# Nanobody replacements against acetate kinase

The target is acetate kinase from Gammaproteobacteria.

Target sequence: MKLTTRQKHEMGVKMISGYLGQREINHTVVDKDPNIDIHLPDHNKSIKVICNHSRSPSVKVGKDFEPLEGVLYLVVAPTDKNNLGFTCRGGERDEIEQSLISFMTPGAPKNIDVKSLPGINIDRHVQNR

Starting nanobody: QVQLVESGGGSVQAGGSLRLSCAASGSISSIRDMGWYRQAPGKQRELVAAIGSGGITYYADFVKGRFTISRDNAKNTVYLQMNSLKPEDTAVYYCKAEARLSGSSRKYDYYWGQGTQVTVSS

The two are predicted to dock like this:
């Protein structure tokens, strides 16, 4: 069965929400904001999930994409090769800004160069208290 | 200020190879894309190849596997290995980088090198 882009994104958000829930981290899944997917009220932070199920070396984010302060961007792909069930690379505003590539073409949609982002430990960014 | 300094240009016979280098220096906090353009006499400047900070590459169609772009992030240097050179590759080759200066500005701007001549004889 082939998932749509929307279904892949929903799957990614559910994977991250499940991870947060297992760690008893208070969070709200947001469905009315194109810029964030999860809000962390106890940390005054948000998460944007970017799905890379195909594990492409780049992920399109669009020509108007600008990373926001206070948002953790997670590039996720499902896997059966670890206990988490997904791999995760990502960063905050500065890491994402550094990762952007337009292939030197003015007006073209921006992409995230996935290899420029480290593997991410979500715990470091959303620790309780 | 950012300066891009190119090297490695010169003259070769058709079928030969050259390796271009471009080192970025100055008050740089971050570099995104680095890449190479070329401009032959009477023609518009055109993108040859580009490479992102994580190593993702783009090549213009005319490259057809003959050129390889690479970079060394520790040295802020981009390279273009040019093999199987043809007379139509004769051009001035320009380095370009998208960089953010050190300091409070978060803005990325494009910077150009001075160009290095590549001449391929029949």
């Amino acid at each position: 069965m082939k998932l749509t882009t929307r279904q892949k994104h929903e799957m990614g958000v559910k994977m991250i929400s499940g991870y947060l829930g297992q760690r008893e981290i208070n969070h709200t899944v947001v469905d009315k904001d194109p810029n964030i997917d999860i809000h962390l009220p106890d940390h005054n932070k948000s998460i944007k999930v970017i799905c890379n199920h195909s594990r492409s070396p780049s992920v399109k984010v669009g020509k108007d994409f600008e990373p926001l302060e206070g948002v953790l961007y997670l590039v996720v792909a499902p896997t059966d090769k670890n206990n988490l069930g997904f791999t995760c690379r990502g960063g905050e505003r500065d890491e994402i800004e550094q990762s952007l590539i337009s292939f030197m073409t003015p007006g073209a949609p921006k992409n995230i160069d996935v290899k420029s982002l480290p593997g991410i430990n979500i715990d470091r960014h959303v620790q309780n208290r | 200020q950012v300066q891009l300094v190119e090297s490695g240009g010169g003259s070769v016979q058709a079928g030969g190879s050259l390796r271009l280098s471009c080192a970025a220096s100055g008050s740089i906090s971050s570099i995104r894309d680095m890449g190479w353009y070329r401009q032959a006499p009477g023609k518009q400047r055109e993108l040859v190849a580009a490479i992102g900070s994580g190593g993702i590459t783009y090549y213009a169609d005319f490259v057809k596997g003959r050129f390889t772009i690479s970079r060394d992030n520790a040295k802020n240097t981009v390279y273009l290995q040019m093999n199987s050179l043809k007379p139509e590759d004769t051009a001035v080759y320009y380095c370009k980088a998208e960089a953010r200066l050190s300091g409070s500005s978060r803005k990325y701007d494009y910077y150009w090198g001075q160009g290095t001549q590549v001449t391929v004889s029949s």

All structures and binding effects here are computed rather than measured, so read them as predictions.

## CDR1, CDR2 and the target's D94 to M104 stretch

With S30Q+R32Y+G52R+R100Y, predicted binding weakens relative to the starting nanobody, which remains the working design. Beforehand, binder R100 forms salt bridges with target D94 and E97, while binder R32 hydrogen-bonds to the E97 backbone and rests against target Q98 and L100. Binder S30 and G52 only graze the surface. The variant cannot be placed reliably on the target. Removing arginines beside an acidic patch is a plausible cost, but no single replacement can be blamed.

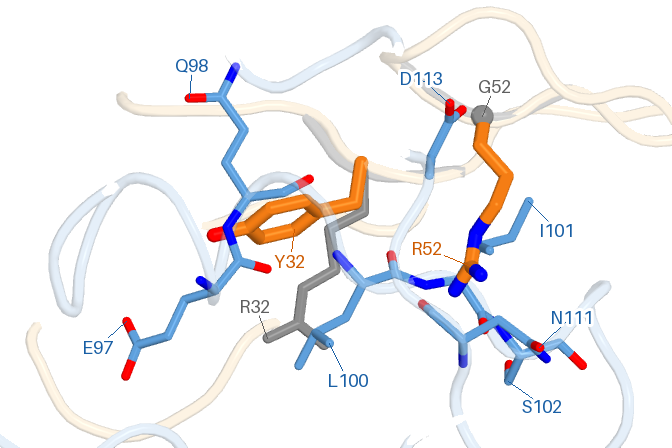
R32Y and G52R overlaid on the earlier pose near target E97, Q98, I101 and D113, with old side chains gray, new ones orange and target residues blue. These views use one predicted model apiece and draw its polar contacts as dashes; the text goes by what most predictions agree on, which may be fewer bonds.

The A50M variant is predicted to bind less strongly and is dropped. Binder A50, in CDR2, just reaches target M104. Methionine could in principle extend that hydrophobic contact, but the model finds no dependable binding position, perhaps because a longer side chain has too little room.

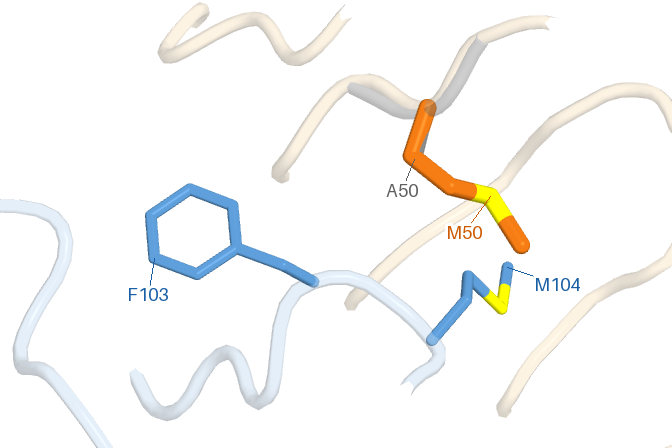
A50M overlaid on the earlier pose beside target F103 and M104.

The D33P variant is expected to associate with the target less readily, so D33 stays. This CDR1 aspartate lies against target I101 and M104, and with proline the binding geometry becomes uncertain. Proline removes the carboxylate and restricts the backbone, either of which could unsettle the loop's fit.

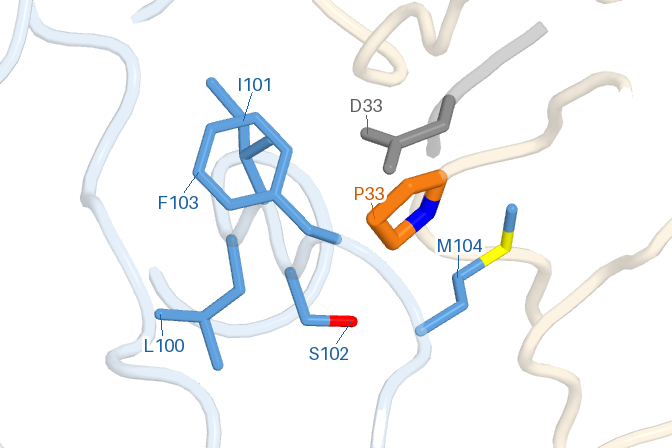
D33P beside target residues L100 through M104.

The G52W variant looks like a worse binder than the working design in the prediction and is set aside. Binder G52 brushes target I101 and D113. No trustworthy complex emerges with tryptophan, whose large ring may keep CDR2 from approaching the target as closely as glycine allows.

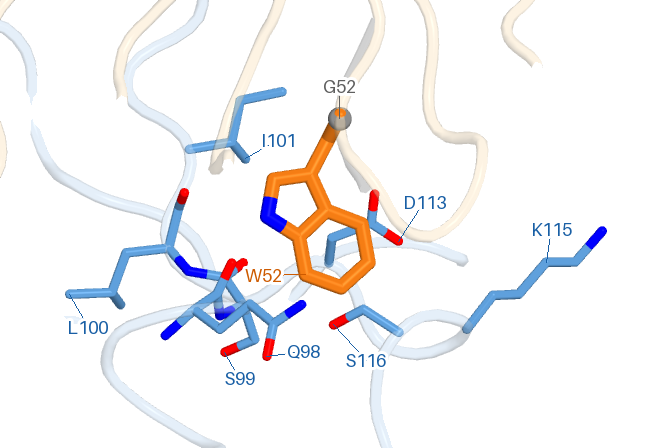
G52W overlaid on the earlier pose near target Q98, I101, D113 and S116.

## Binder contacts at target E97 and around F103

With Y108K introduced, predicted affinity falls, and the starting sequence remains the working design. Binder Y108, in CDR3, leans on target E97. Lysine offers a complementary charge, yet the variant has no well-defined placement. Binder R100 and R106 already pair with that glutamate, so a broad ring may be more useful here than another positive charge.

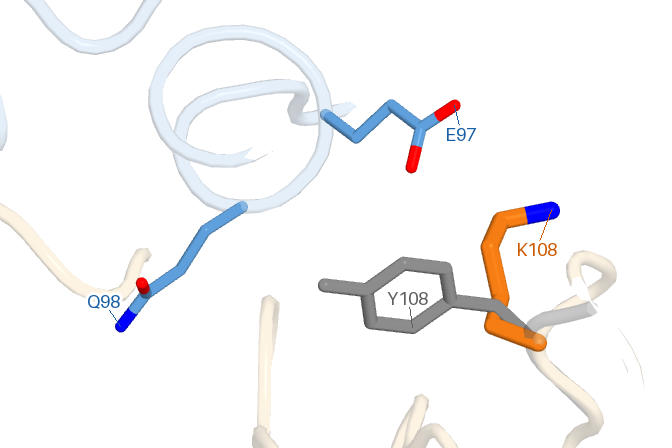
Y108K overlaid on the earlier pose beside target E97 and Q98.

With Y58K, predicted binding improves greatly, and this variant becomes the working design. The binder's CDR2 tyrosine sits against target F103, and so does the lysine that replaces it. Lysine can lay its hydrocarbon stem along an aromatic ring while keeping its charged tip in water. Still, the contact partner is unchanged, so the contacts do not explain a gain this large.

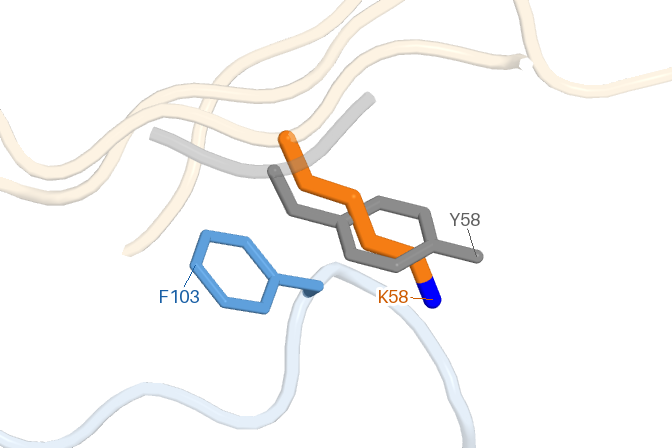
Y58K next to target F103.

The D33E variant is predicted to bind more strongly and is carried forward with K58. In the working design, binder D33 now hydrogen-bonds to the backbone of target S102, F103 and M104, besides touching I101 and M104. Glutamate keeps all of this and adds close contact with S102. Exposed backbone amides are good partners for a carboxylate, and the extra methylene may let it settle against them more comfortably.

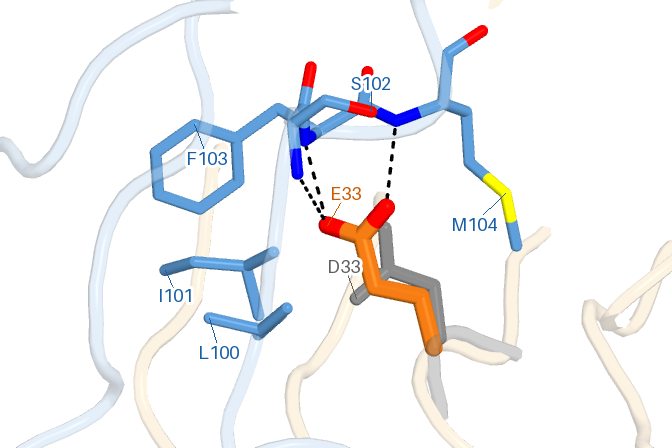
D33E alongside target L100, I101, S102, F103 and M104.

## The loops facing target D113 and M104

The G54R+I56L+A97P+Y110H variant is expected to associate far less readily than the working design and is discarded. Before the change, binder G54 and I56 hydrogen-bond through their backbones to target D113, and I56 also nestles against target P57, S58, I101 and F103. In CDR3, Y110 meets target M104 and P106, while A97 skims M104. The variant yields no reliable complex. Losing a glycine or adding a proline could distort these loops, though the effects cannot be separated.

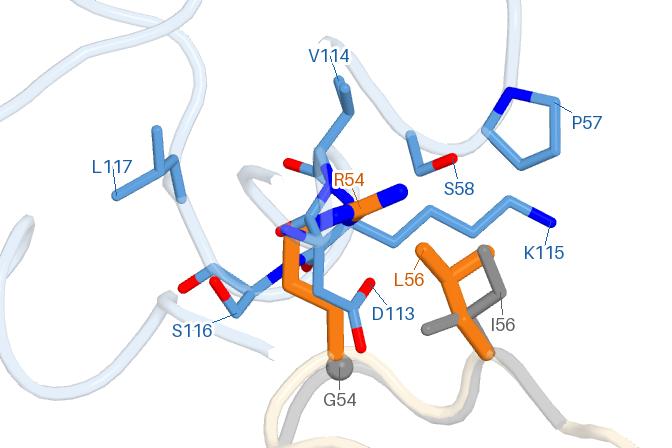
I56L and G54R overlaid on the earlier pose near target P57, S58 and D113 through L117.

In the model, I31E+E33L+G35E+G52L looks like a far worse binder than the working design, and it too is dropped. Binder I31, G35 and G52 make only glancing contacts, whereas E33 bonds to the target backbone from S102 to M104. Leucine's side chain cannot make those hydrogen bonds, and replacing both glycines may add crowding. With no credible placement for the variant, both explanations remain inferences.

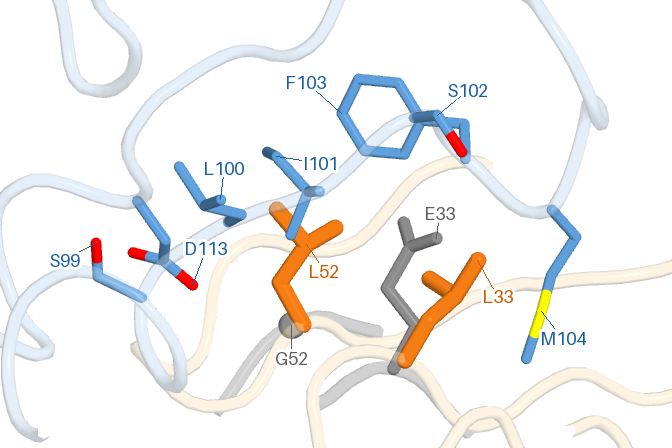
E33L and G52L overlaid on the earlier pose near target S99 through M104 and D113.

## The rim around target E97 and Q98

With S29F introduced, predicted affinity holds about steady, and the working design keeps serine. Neither residue at this CDR1 position touches the target consistently, so the ring appears to have nothing to grip. Elsewhere, binder R32 loses its contact with target Q98 at no evident cost.

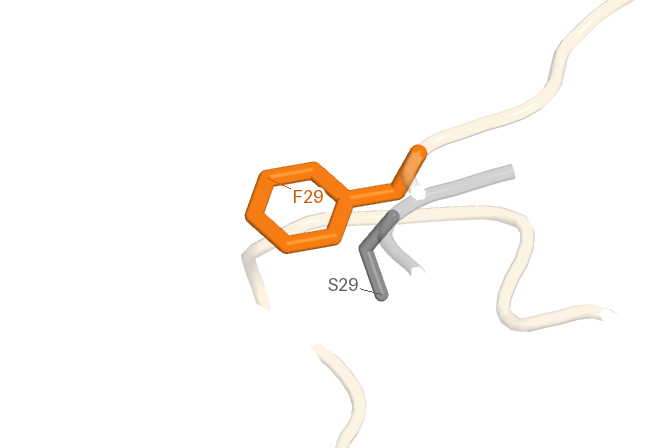
S29F on the binder, with no target residue near enough to be drawn.

With Y108W, modelled binding is essentially unchanged, so the replacement is not adopted. Where tyrosine only rests on target E97, tryptophan also hydrogen-bonds to it and extends to target Q98, as suits a larger ring with an NH donor. Binder S30 gains a hydrogen bond to Q98 as well. Extra contacts, then, need not improve the prediction.

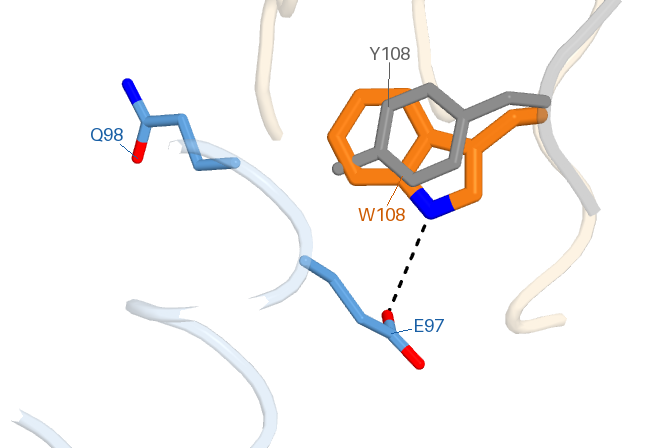
Y108W beside target E97 and Q98.

The S53T variant is predicted to bind about as strongly as the working design, which stays as it is. Threonine preserves this CDR2 position's hydrogen bond to the target Q98 backbone and, with its extra methyl group, also touches target Q98 and S116. The backbone of binder I31 gains a hydrogen bond to Q98, while binder R32 loses contact with it. These small changes may cancel.

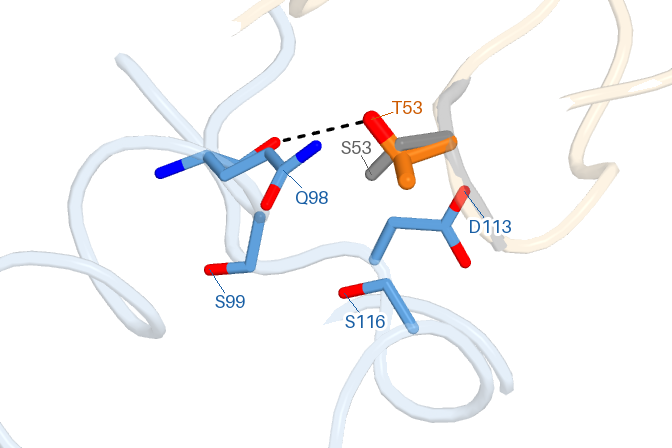
S53T among target Q98, S99, D113 and S116.

The Y108T variant is expected to associate less readily and is rejected. Threonine gives up tyrosine's contact with target E97 and finds no lasting substitute. Binder R100 also loses its salt bridge to target D94, and binder R32 its contact with target L100, although binder S30 and I31 gain hydrogen bonds to target Q98. Since lysine also fares worse and tryptophan is neutral, position 108 seems to prefer an aromatic ring, possibly to brace the neighboring contacts.

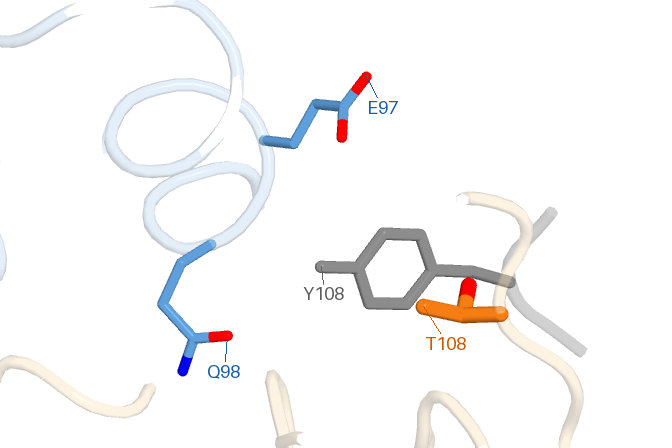
Y108T beside target E97 and Q98.

## Across the interface, from target D94 to D113

The S29F+S53R+I56L+Y108W variant looks like a better binder in the prediction and becomes the working design. Binder F29 now reaches target D94, and W108 covers target E97 and Q98. Binder R53 lies against Q98 in place of serine's hydrogen bond to its backbone. Binder L56 keeps isoleucine's neighbors but loses the backbone hydrogen bond to target D113, while binder S30 gains a hydrogen bond to Q98.

S29F and Y108W are each neutral alone, and the other replacements are never isolated. The gain could come from broader surface contact, from R53 or L56, or from the combination.

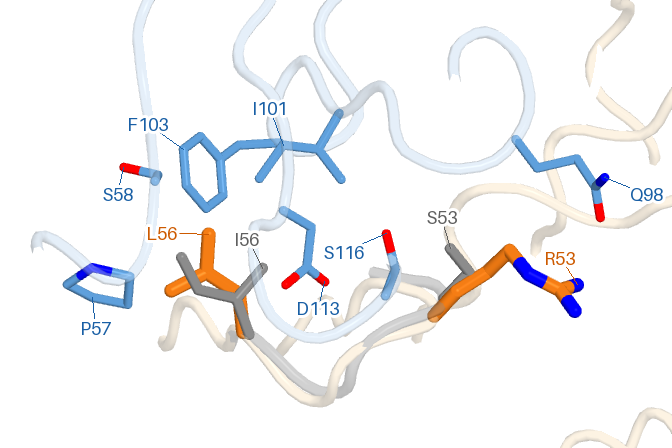
I56L and S53R near target P57, S58, Q98, I101, F103 and D113.

With F29Y+G35K+G52Q+R106G introduced, predicted affinity falls sharply, so none of these is kept. Binder R106 forms salt bridges with target D94 and E97 despite lying against the like-charged target R93. Glycine removes the attraction along with the repulsion. The variant also alters the ring touching D94 and adds side chains where binder G35 grazes target M104 and binder G52 grazes target I101 and D113. Its placement is unresolved, leaving lost charge pairing and crowding as possible causes.

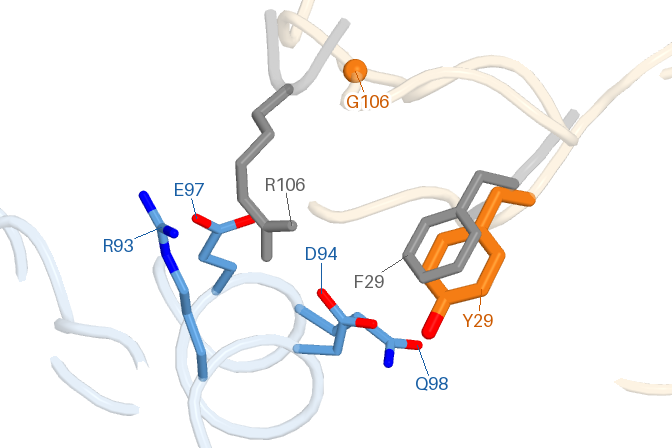
R106G and F29Y overlaid on the earlier pose near target R93, D94, E97 and Q98.

With F29G+R32I+G54N+K58Y, predicted binding weakens greatly, and the working design stands. The variant removes the ring on target D94 and the arginine bonded to the target E97 backbone, replaces the glycine bonded to target D113, and restores tyrosine beside target F103. No convincing complex results. Reversing the favorable Y58K plausibly contributes, but the other replacements may matter too.

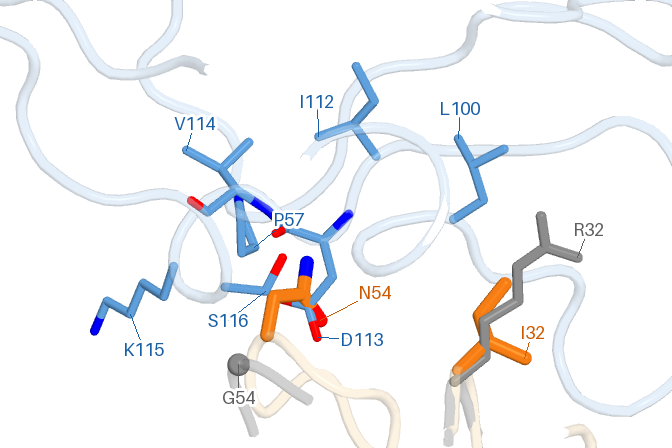
R32I and G54N overlaid on the earlier pose near target P57, L100 and I112 through S116.

## The interface as a whole

The best design overall carries S29F+D33E+S53R+I56L+Y58K+Y108W. It is predicted to bind far better than the starting nanobody, and its interface is modelled with confidence.

Final nanobody: QVQLVESGGGSVQAGGSLRLSCAASGSIFSIREMGWYRQAPGKQRELVAAIGRGGLTKYADFVKGRFTISRDNAKNTVYLQMNSLKPEDTAVYYCKAEARLSGSSRKWDYYWGQGTQVTVSS

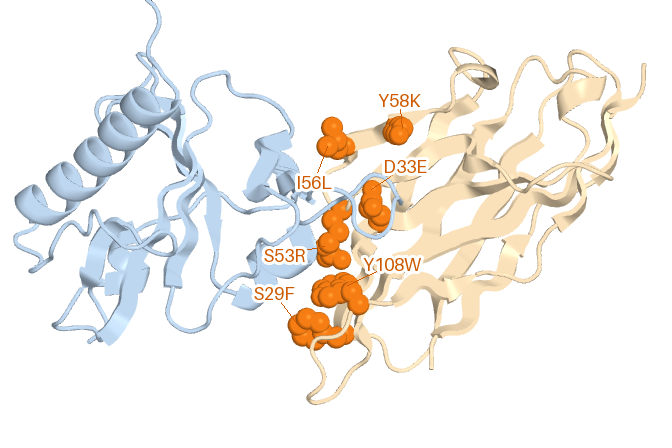
The final complex, with the target pale blue, the binder pale orange and side chains that differ from the start as orange spheres.

The predictions favor a binder built around the target's I101 to M104 segment. The clearest preferences, each shown by a single replacement, are lysine over tyrosine at binder position 58, against target F103, and glutamate at position 33, bonded to the target backbone. Binder Y37, K96 and Y110 surround target M104, and a branched hydrophobic residue at position 56 meets target P57, I101 and F103, though none of these is tested alone.

At the target's acidic D94 and E97, the favored designs retain binder R32, R100 and R106, with tyrosine or tryptophan at position 108. Binder F29, R53, L56 and W108 are supported as an improvement only as a set.

The predictions argue against methionine at binder position 50, proline at 33, and lysine or threonine at 108. They also favor keeping binder glycines 35, 52 and 54, since every variant that replaces one fares worse, although only G52W tests this in isolation. A small residue that hardly meets this target does not necessarily mark space to fill.